# Antibody Fv designs against an Eggerthellaceae DUF3168 protein

The starting design is an antibody Fv that sits mainly on the β-strands of its target, a DUF3168 domain-containing protein from Eggerthellaceae. Every structure and binding effect described here is computed, not measured.

Target: MDARELRRLLLETGMEVHYGHFTGDHPMPYLTYREVGTRDMSADNRALVRTRRWDIDLYTRGKQPEASAKVEALLDAHGIRFSATEYEAADGAFLQTVYEVRLMA

Starting design: VH: QVHLEESGGGLVKPGGSLRLSCVASGFTFSKKILSWIRQAPGKGLEWLSYIDGSGRSTSNADSMKGRFTISRDNARSSLYLQVHSLRVEDTAVYYCARQPTKKSSKYGPFLHWGQGTLVTVSS VL: QSALTQPPSASGTPGQRVTISCSGSSSIIVDGYVHWYQQLPGTAPKLLIYSDYRRRSGVPDRFSGSRSGTSASLAISGLRSEDEADYYCAAWDSSTNRVVFGTGTKVTVL

A model of the two together, with the target as the first chain:
């Protein structure tokens, strides 16, 4: 799965989807996605099957189980394993949920 | 809004004891990993200990050497550090800090810090 | 003794770029994520960068983090007087199951 396929998948949630580092105001909930750096690539480069690490960030106003459920159901339906970590914004204005995933190239 | 507030610091003579407290609000306390971190005057940050949400799993720095005990009271949303046999080198600001919610990782960043409580060990 | 080494100081004039290195063993840097904290004089530390490169909400984009091998780096572009602070890296040491802070870097704006 490449970046275009991942974007198409995430758009099925009905949320805005943006790549990578992104500034400016966005209506929440929204998603961002980004390929993770060289450390993880070195660990995986020996396999005949190439995999890449991606972070998928969900931004919500407060905890919204329905939004996270949409993302998790979509990943589960495509057999994509993930770990999830919640980061509250420093000012309390939003919640960032980071999904770490591995995708086959 | 997440808030952490330390208390229980003060002036104590060598060999003395204190109980440091950190009262938390704005999050589900029982589900979060918390740590104590100290900073001696003019020195860097030193991590001391963490405790998981249940209170059953802890990790400690060598500098604690059985003199410091971390505990928590989830009913009171409170974290504690019991400090015994205090020495002059234990003089520091003591911070409590909180990690993000993560089920499979033992270490995340410290998202929120209290303002610290000063412990001064002096004759 | 800290297993994460930082330069003790760094300085620049307003508008310049300053970089701070954080060096450690494979069990610390390669196996896990590096986080960065800013400590303004007389205040508690604040999370600046987490998981190598991610800016904490509210942190200006002139702060950036990166890593290569057993080294991590914090960069401050467009240096401002308000950036004068102490900066600490931190990581998990998988060999001891403990959190480690770097030795700290004082940034001075000239």
């Amino acid at each position: 799965m490449d970046a275009r396929e991942l974007r198409r998948l995430l758009l099925e949630t009905g949320m805005e989807v943006h790549y990578g580092h992104f500034t400016g105001d966005h209506p929440m909930p929204y998603l961002t996605y980004r390929e993770v750096g060289t450390r993880d690539m070195s660990a995986d480069n020996r396999a005949l099957v190439r995999t890449r690490r991606w972070d998928i960030d969900l931004y919500t106003r407060g905890k919204q189980p329905e939004a996270s459920a949409k993302v998790e159901a979509l990943l589960d339906a495509h057999g994509i394993r993930f770990s999830a970590t919640e980061y509250e914004a420093a000012d309390g204005a939003f919640l960032q949920t980071v999904y770490e995933v591995r995708l086959m190239a | 809004q997440v808030h952490l507030e330390e208390s229980g610091g003060g002036l104590v003579k060598p060999g003395g004891s204190l109980r440091l407290s950190c009262v938390a609000s704005g999050f589900t306390f029982s589900k979060k990993i918390l740590s104590w971190i100290r900073q001696a005057p003019g020195k860097g940050l030193e991590w001391l200990s963490y405790i998981d949400g249940s209170g059953r799993s802890t990790s400690n720095a060598d500098s604690m050497k059985g003199r410091f005990t971390i505990s928590r009271d989830n009913a009171r949303s409170s974290l504690y550090l019991q400090v015994h046999s205090l020495r002059v080198e234990d003089t520091a600001v003591y911070y409590c800090a909180r990690q993000p919610t993560k089920k499979s990782s033992k270490y995340g960043p410290f998202l929120h810090w209290g303002q610290g409580t000063l412990v001064t060990v002096s004759s | 003794q800290s297993a994460l080494t930082q330069p003790p100081s760094a300085s620049g004039t307003p508008g310049q770029r300053v970089t701070i290195s954080c060096s450690g063993s494979s069990s610390i840097i390669v196996d896990g994520y590096v986080h960065w904290y800013q400590q303004l004089p007389g205040t508690a530390p604040k999370l600046l960068i987490y998981s190598d490169y991610r800016r904490r909400s509210g942190v200006p984009d002139r702060f950036s983090g990166s890593r290569s091998g057993t080294s991590a780096s914090l960069a401050i572009s467009g240096l401002r007087s308000e950036d004068e602070a102490d900066y600490y890296c931190a990581a998990w040491d998988s060999s001891t199951n403990r959190v480690v802070f770097g030795t700290g870097t004082k940034v001075t704006v000239l």

Numbering is sequential along each chain, and binder residues are marked heavy or light. Heavy CDR-H3 lies along target Thr85 to Glu88. Light CDR-L1 faces target Arg39, Arg53 and Glu100, while CDR-L2 spans target Asp55, Asp57, Val98 and the loop around Ala90. Each variant is made from the parent, the best design so far.

Variant 1. After heavy P100T + heavy L111I + light R54A, the binder is predicted to hold the target far more loosely than the parent does. In the parent, heavy Pro100 and Leu111 rest against target Tyr87, and light Arg54 forms salt bridges with target Asp55 and Asp57. Alanine can make no such bridges, but the variant has no reliable placement and the loss cannot be assigned to one edit.

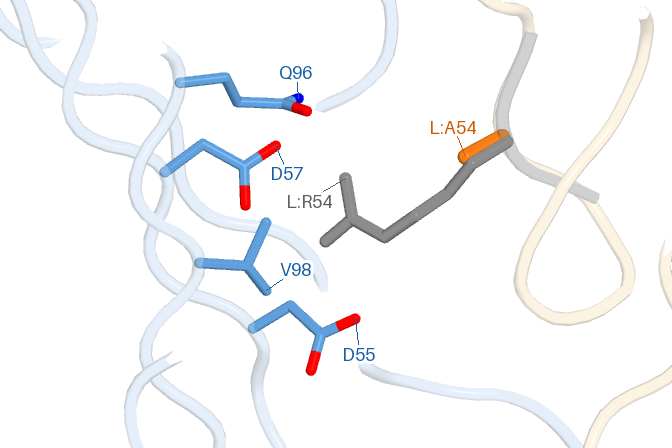
Light R54A laid onto the parent's pose near target Asp55, Asp57, Gln96 and Val98, with the old side chain gray, the new one orange and target residues blue. Only one of the repeated predictions is pictured each time, with dashes for its possible hydrogen bonds; some don't hold up in repeat predictions, and the text doesn't count them.

Variant 2. The light R54N variant is predicted to show much weaker binding than the parent. Its position on the target is uncertain. Asparagine is polar but probably too short to replace the arginine, which both reaches the target aspartates and lies across target Val98.

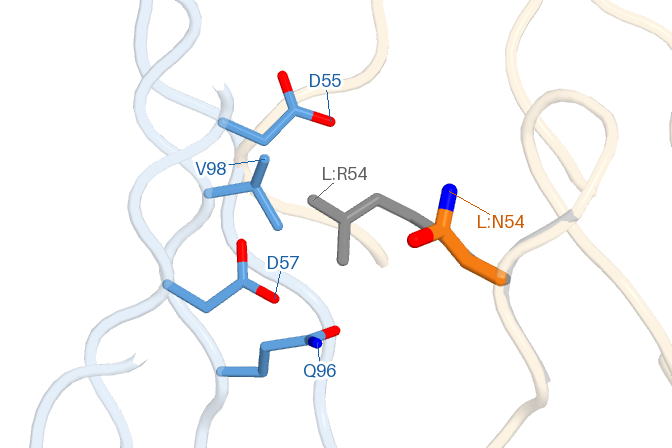
Light R54N laid onto the parent's pose, with target Asp55, Asp57, Gln96 and Val98.

Variant 3. If light I29V + Y33W + Y53W is made, binding is expected to be far poorer. Light Ile29 only grazes target Arg39, but light Tyr33 hydrogen-bonds to target Arg53 and Glu100, and light Tyr53 to target Asp55. Tryptophan adds bulk and lacks the hydroxyl, which may matter at either site; no dependable pose emerges to tell.

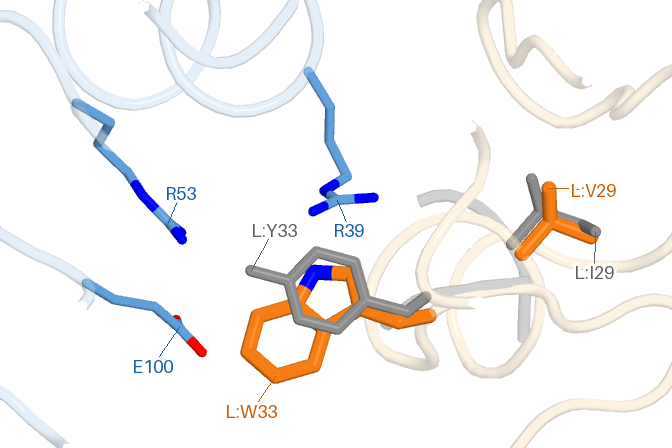
Light Y33W and I29V laid onto the parent's pose, with target Arg39, Arg53 and Glu100.

Variant 4. After light D52W, the modelled grip on the target is looser than the parent's. Light Asp52 in CDR-L2 forms a salt bridge with target Arg39. The new arrangement is unresolved, but a large neutral ring plausibly suits this basic patch less well than a carboxylate.

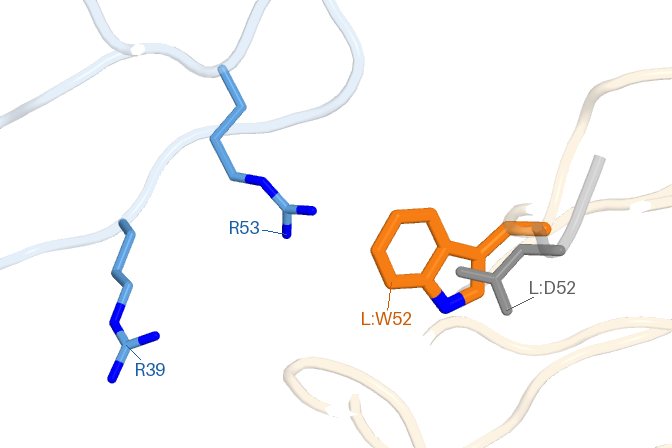
Light D52W beside target Arg39 and Arg53.

Variant 5. The heavy P100A + T101G + L111A variant is expected to bind much more weakly than the parent, and cannot be placed with confidence. The alanines offer less surface to target Tyr87. Glycine could keep the backbone hydrogen bond from heavy Thr101 to target Glu86, but together these edits may leave CDR-H3 too flexible.

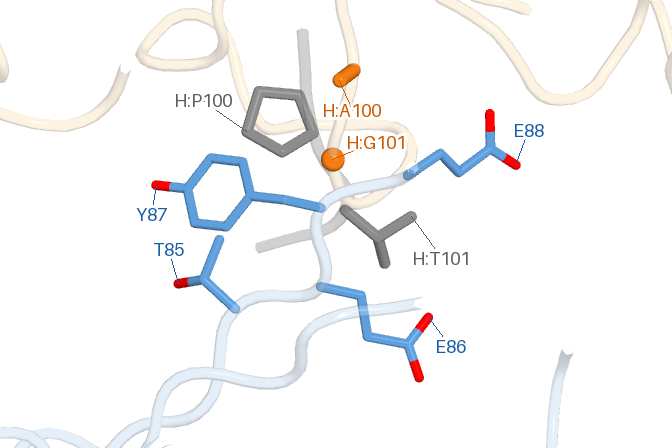
Heavy P100A and T101G along target Thr85, Glu86, Tyr87 and Glu88.

Variant 6. With heavy R98K + heavy S104T + light D52E, predicted binding is poorer. In the parent, heavy Arg98 pairs with target Glu88, light Asp52 pairs with target Arg39, and heavy Ser104 brushes target Ser83. All charges are preserved, so side-chain reach or shape may matter, though the pose is too uncertain to say where.

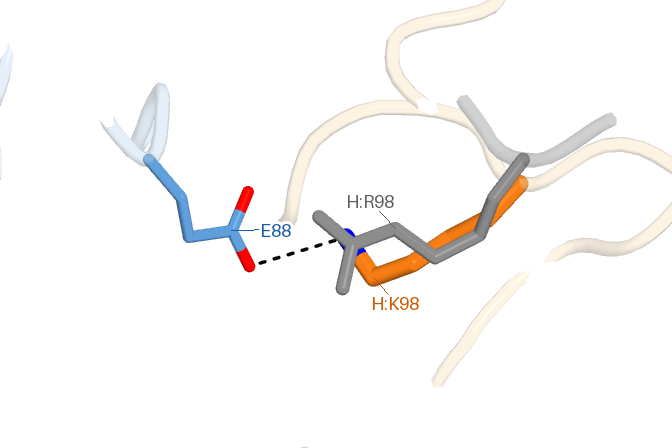
Heavy R98K beside target Glu88.

Variant 7. After light Y33R, the binder is predicted to hold on more tightly than the parent does. The tyrosine's hydrogen bonds give way to salt bridges with target Asp55 and Glu100, which apparently outweigh the like charge of target Arg53 nearby. Target Arg39 loses its hydrogen bond to the light Gly32 backbone and gains a salt bridge with light Asp31. This variant becomes the parent.

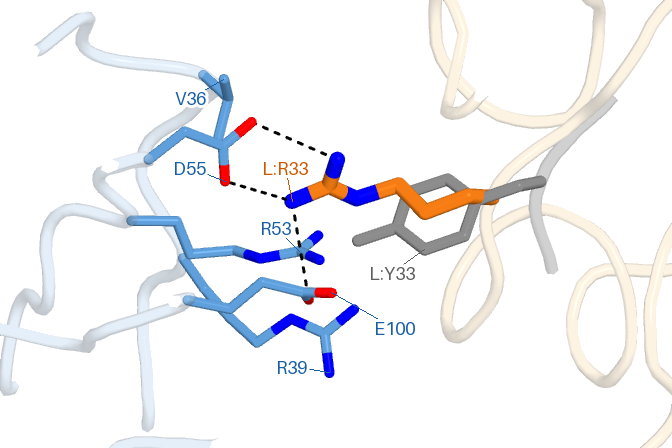
Light Y33R among target Val36, Arg39, Arg53, Asp55 and Glu100.

Variant 8. The light Y53H + R56Q variant is predicted to bind more weakly than the parent. Light Tyr53 lies against target Arg34 and Val36 and bonds to target Asp55, while light Arg56 reaches the target Glu88 backbone and rests on target Ala90. Both replacements are shorter and may fall short of these partners, although no trustworthy pose confirms it.

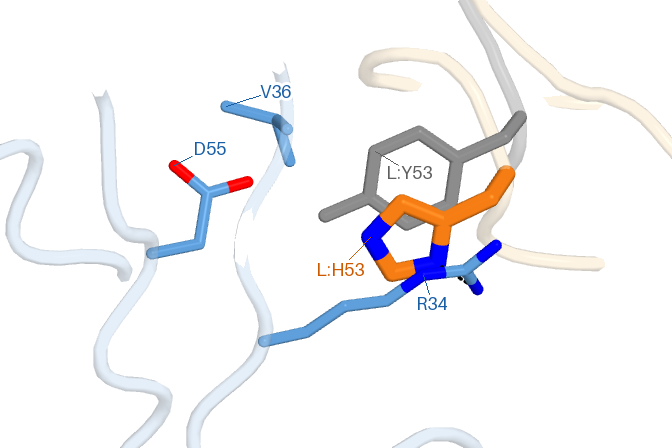
Light Y53H near target Arg34, Val36 and Asp55.

Variant 9. If heavy T101K is made, binding is expected to be comparable. The hydrogen bond to target Glu86 runs backbone to backbone and survives the swap. The lysine comes near target Lys63 without evident cost, and the parent is kept.

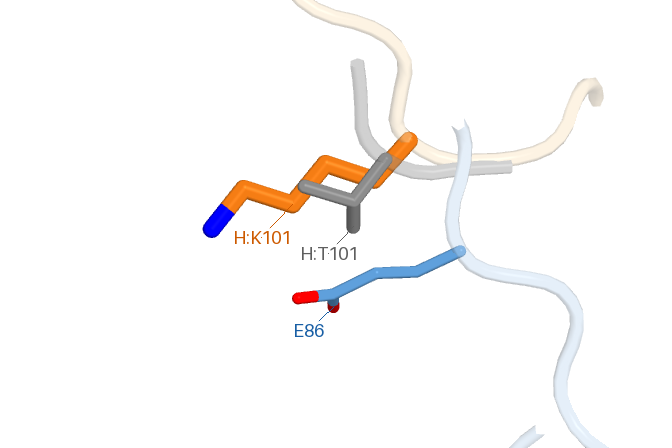
Heavy T101K beside target Glu86.

Variant 10. After light R54G, the binder is expected to hold the target more loosely than the parent does. Its placement is unclear, but glycine has no side chain to meet target Asp55 and Asp57 or to cover target Val98, which probably explains the decline.

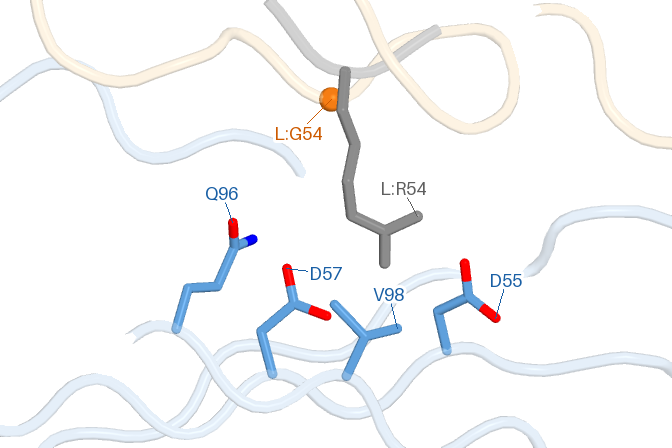
Light R54G with target Asp55, Asp57, Gln96 and Val98.

Variant 11. The light D31N + R56K variant is predicted to show weaker binding than the parent. Light Asn31 gives up the salt bridge with target Arg39, and light Lys56 fails to keep the arginine's hold on target Glu88 and Ala90. Neighbouring light Ser57 also loses its hydrogen bond to the target Ala90 backbone. Either edit could be responsible.

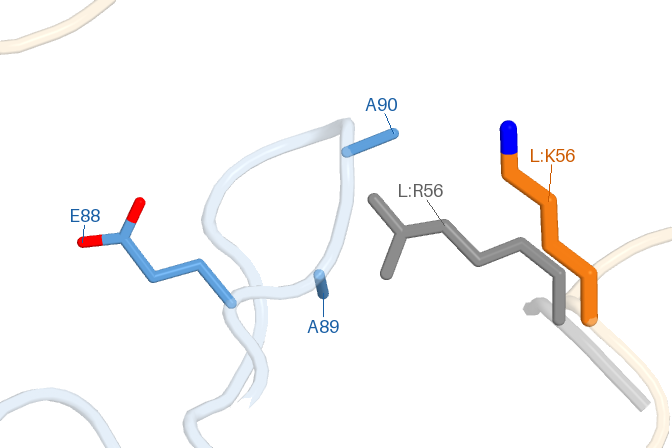
Light R56K near target Glu88, Ala89 and Ala90.

Variant 12. With heavy P100A + light R54E, computed binding is far poorer, and no convincing pose is found. Glutamate would bring a negative charge up to target Asp55 and Asp57, so repulsion is a reasonable inference. Losing the proline's packing against target Thr85 and Tyr87 may contribute too.

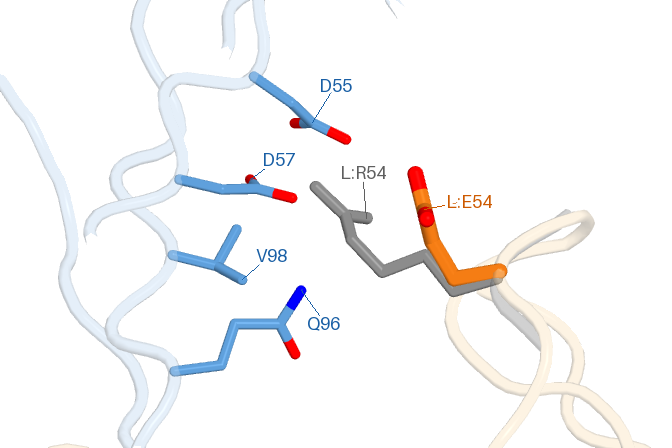
Light R54E laid onto the parent's pose, with target Asp55, Asp57, Gln96 and Val98.

Variant 13. After heavy K102S + light R54Y, the modelled hold on the target is tighter than the parent's. Light Tyr54 replaces the salt bridges with hydrogen bonds to target Asp55 and Asp57, and its packing takes in target Gln96 as well as Val98. This suggests that the site needs reach and a hydrogen-bond donor more than a positive charge. Heavy Ser102 nestles against target Thr85 and hydrogen-bonds to it, where the lysine made only glancing contact. Either edit may drive the gain, and both are carried forward.

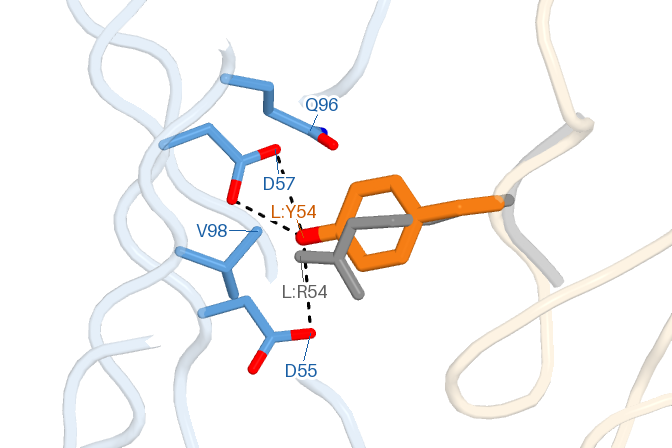
Light R54Y with target Asp55, Asp57, Gln96 and Val98.

Variant 14. The heavy S54Q + T101K + K103R variant is expected to bind more strongly than the parent. Where heavy Lys103 only skimmed the surface, the arginine forms a salt bridge with Glu72 on a target helix and a backbone-to-backbone hydrogen bond with target Ala84. Heavy Gln54 makes no lasting contact and T101K was neutral earlier, so K103R is the likeliest contributor, though it is not tested alone. All three edits pass into the parent.

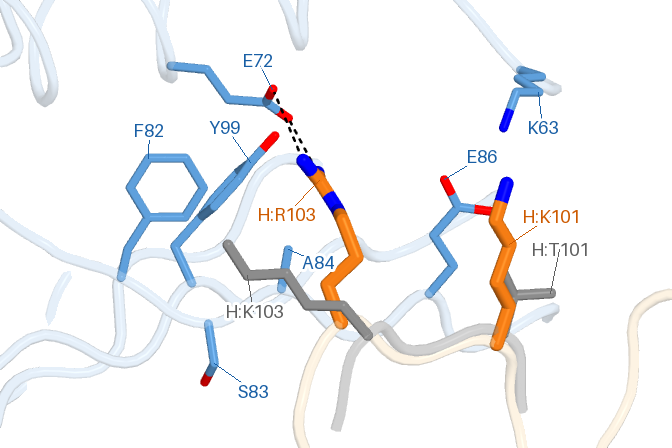
Heavy K103R and T101K with target Lys63, Glu72, Ala84 and Glu86 among the residues drawn.

Variant 15. If heavy S102W is made, binding is predicted to be far poorer. The serine's hydroxyl is gone from beside target Thr85, and the binder no longer settles in a clear position. A flexible lysine was accommodated here earlier, so the rigid bulk of tryptophan is the probable difficulty.

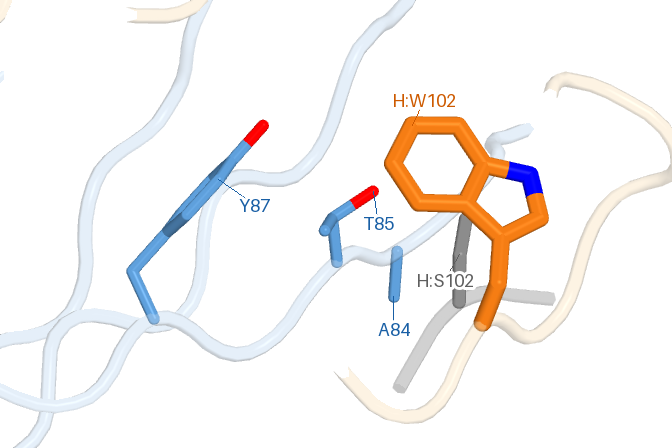
Heavy S102W near target Ala84, Thr85 and Tyr87.

Variant 16. After heavy K32Y + heavy Y107S + light V34P, the binder is predicted to hold on more tightly than the parent does. Heavy Tyr32 only brushes target Glu88, as the lysine did, and the other edited positions have no stable target contact before or after. Target Tyr87 gains packing from heavy Leu111 and loses a hydrogen bond from light Ser51. These contacts do not clearly explain the gain. The edits are kept.

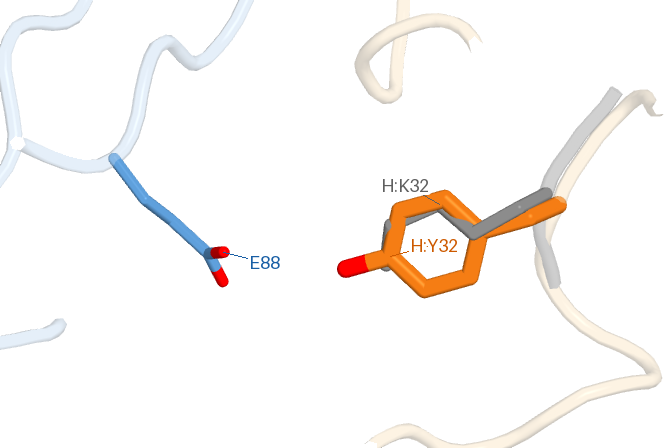
Heavy K32Y near target Glu88.

Variant 16 is the best design overall, with a confidently modelled interface and far better predicted binding than the start. It carries heavy K32Y + S54Q + T101K + K102S + K103R + Y107S and light Y33R + V34P + R54Y.

Final design: VH: QVHLEESGGGLVKPGGSLRLSCVASGFTFSKYILSWIRQAPGKGLEWLSYIDGQGRSTSNADSMKGRFTISRDNARSSLYLQVHSLRVEDTAVYYCARQPKSRSSKSGPFLHWGQGTLVTVSS VL: QSALTQPPSASGTPGQRVTISCSGSSSIIVDGRPHWYQQLPGTAPKLLIYSDYYRRSGVPDRFSGSRSGTSASLAISGLRSEDEADYYCAAWDSSTNRVVFGTGTKVTVL

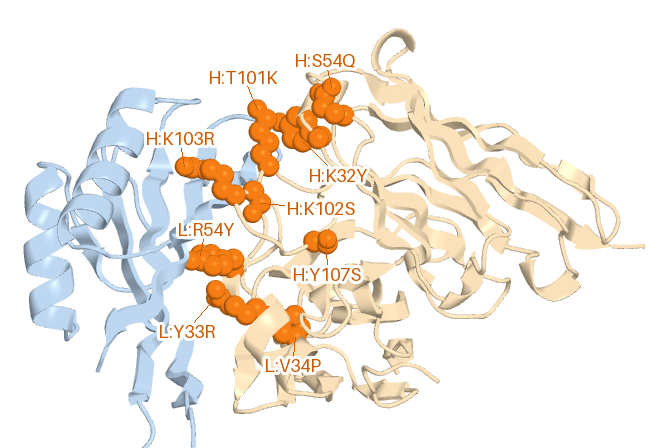
The whole final complex, with the target pale blue, the binder pale orange and side chains that differ from the start as orange spheres.

On the light chain, the predictions favor long hydrogen-bond donors facing the acidic patch of target Asp55, Asp57 and Glu100: arginine at light 33, tyrosine at light 53, and tyrosine or arginine at light 54, where the side chain also covers target Val98. At the edges, they favor keeping light Asp31 against target Arg39, and light Arg56 and Ser57 against target Glu88 to Ala90.

On the heavy chain, they favor a CDR-H3 whose backbone bonds to target Ala84 and Glu86, with heavy Pro100, Pro109 and Leu111 gathered around target Tyr87. Heavy 102 suits a small polar side chain, heavy 101 accepts threonine or lysine, and arginines at heavy 98 and 103 meet target Glu88 and Glu72.

The predictions argue against short or acidic residues at light 54 and against tryptophan at light 52 or heavy 102. Trimming the residues around target Tyr87 and swapping interface arginines for lysine also fare poorly, though these are tested only alongside other edits.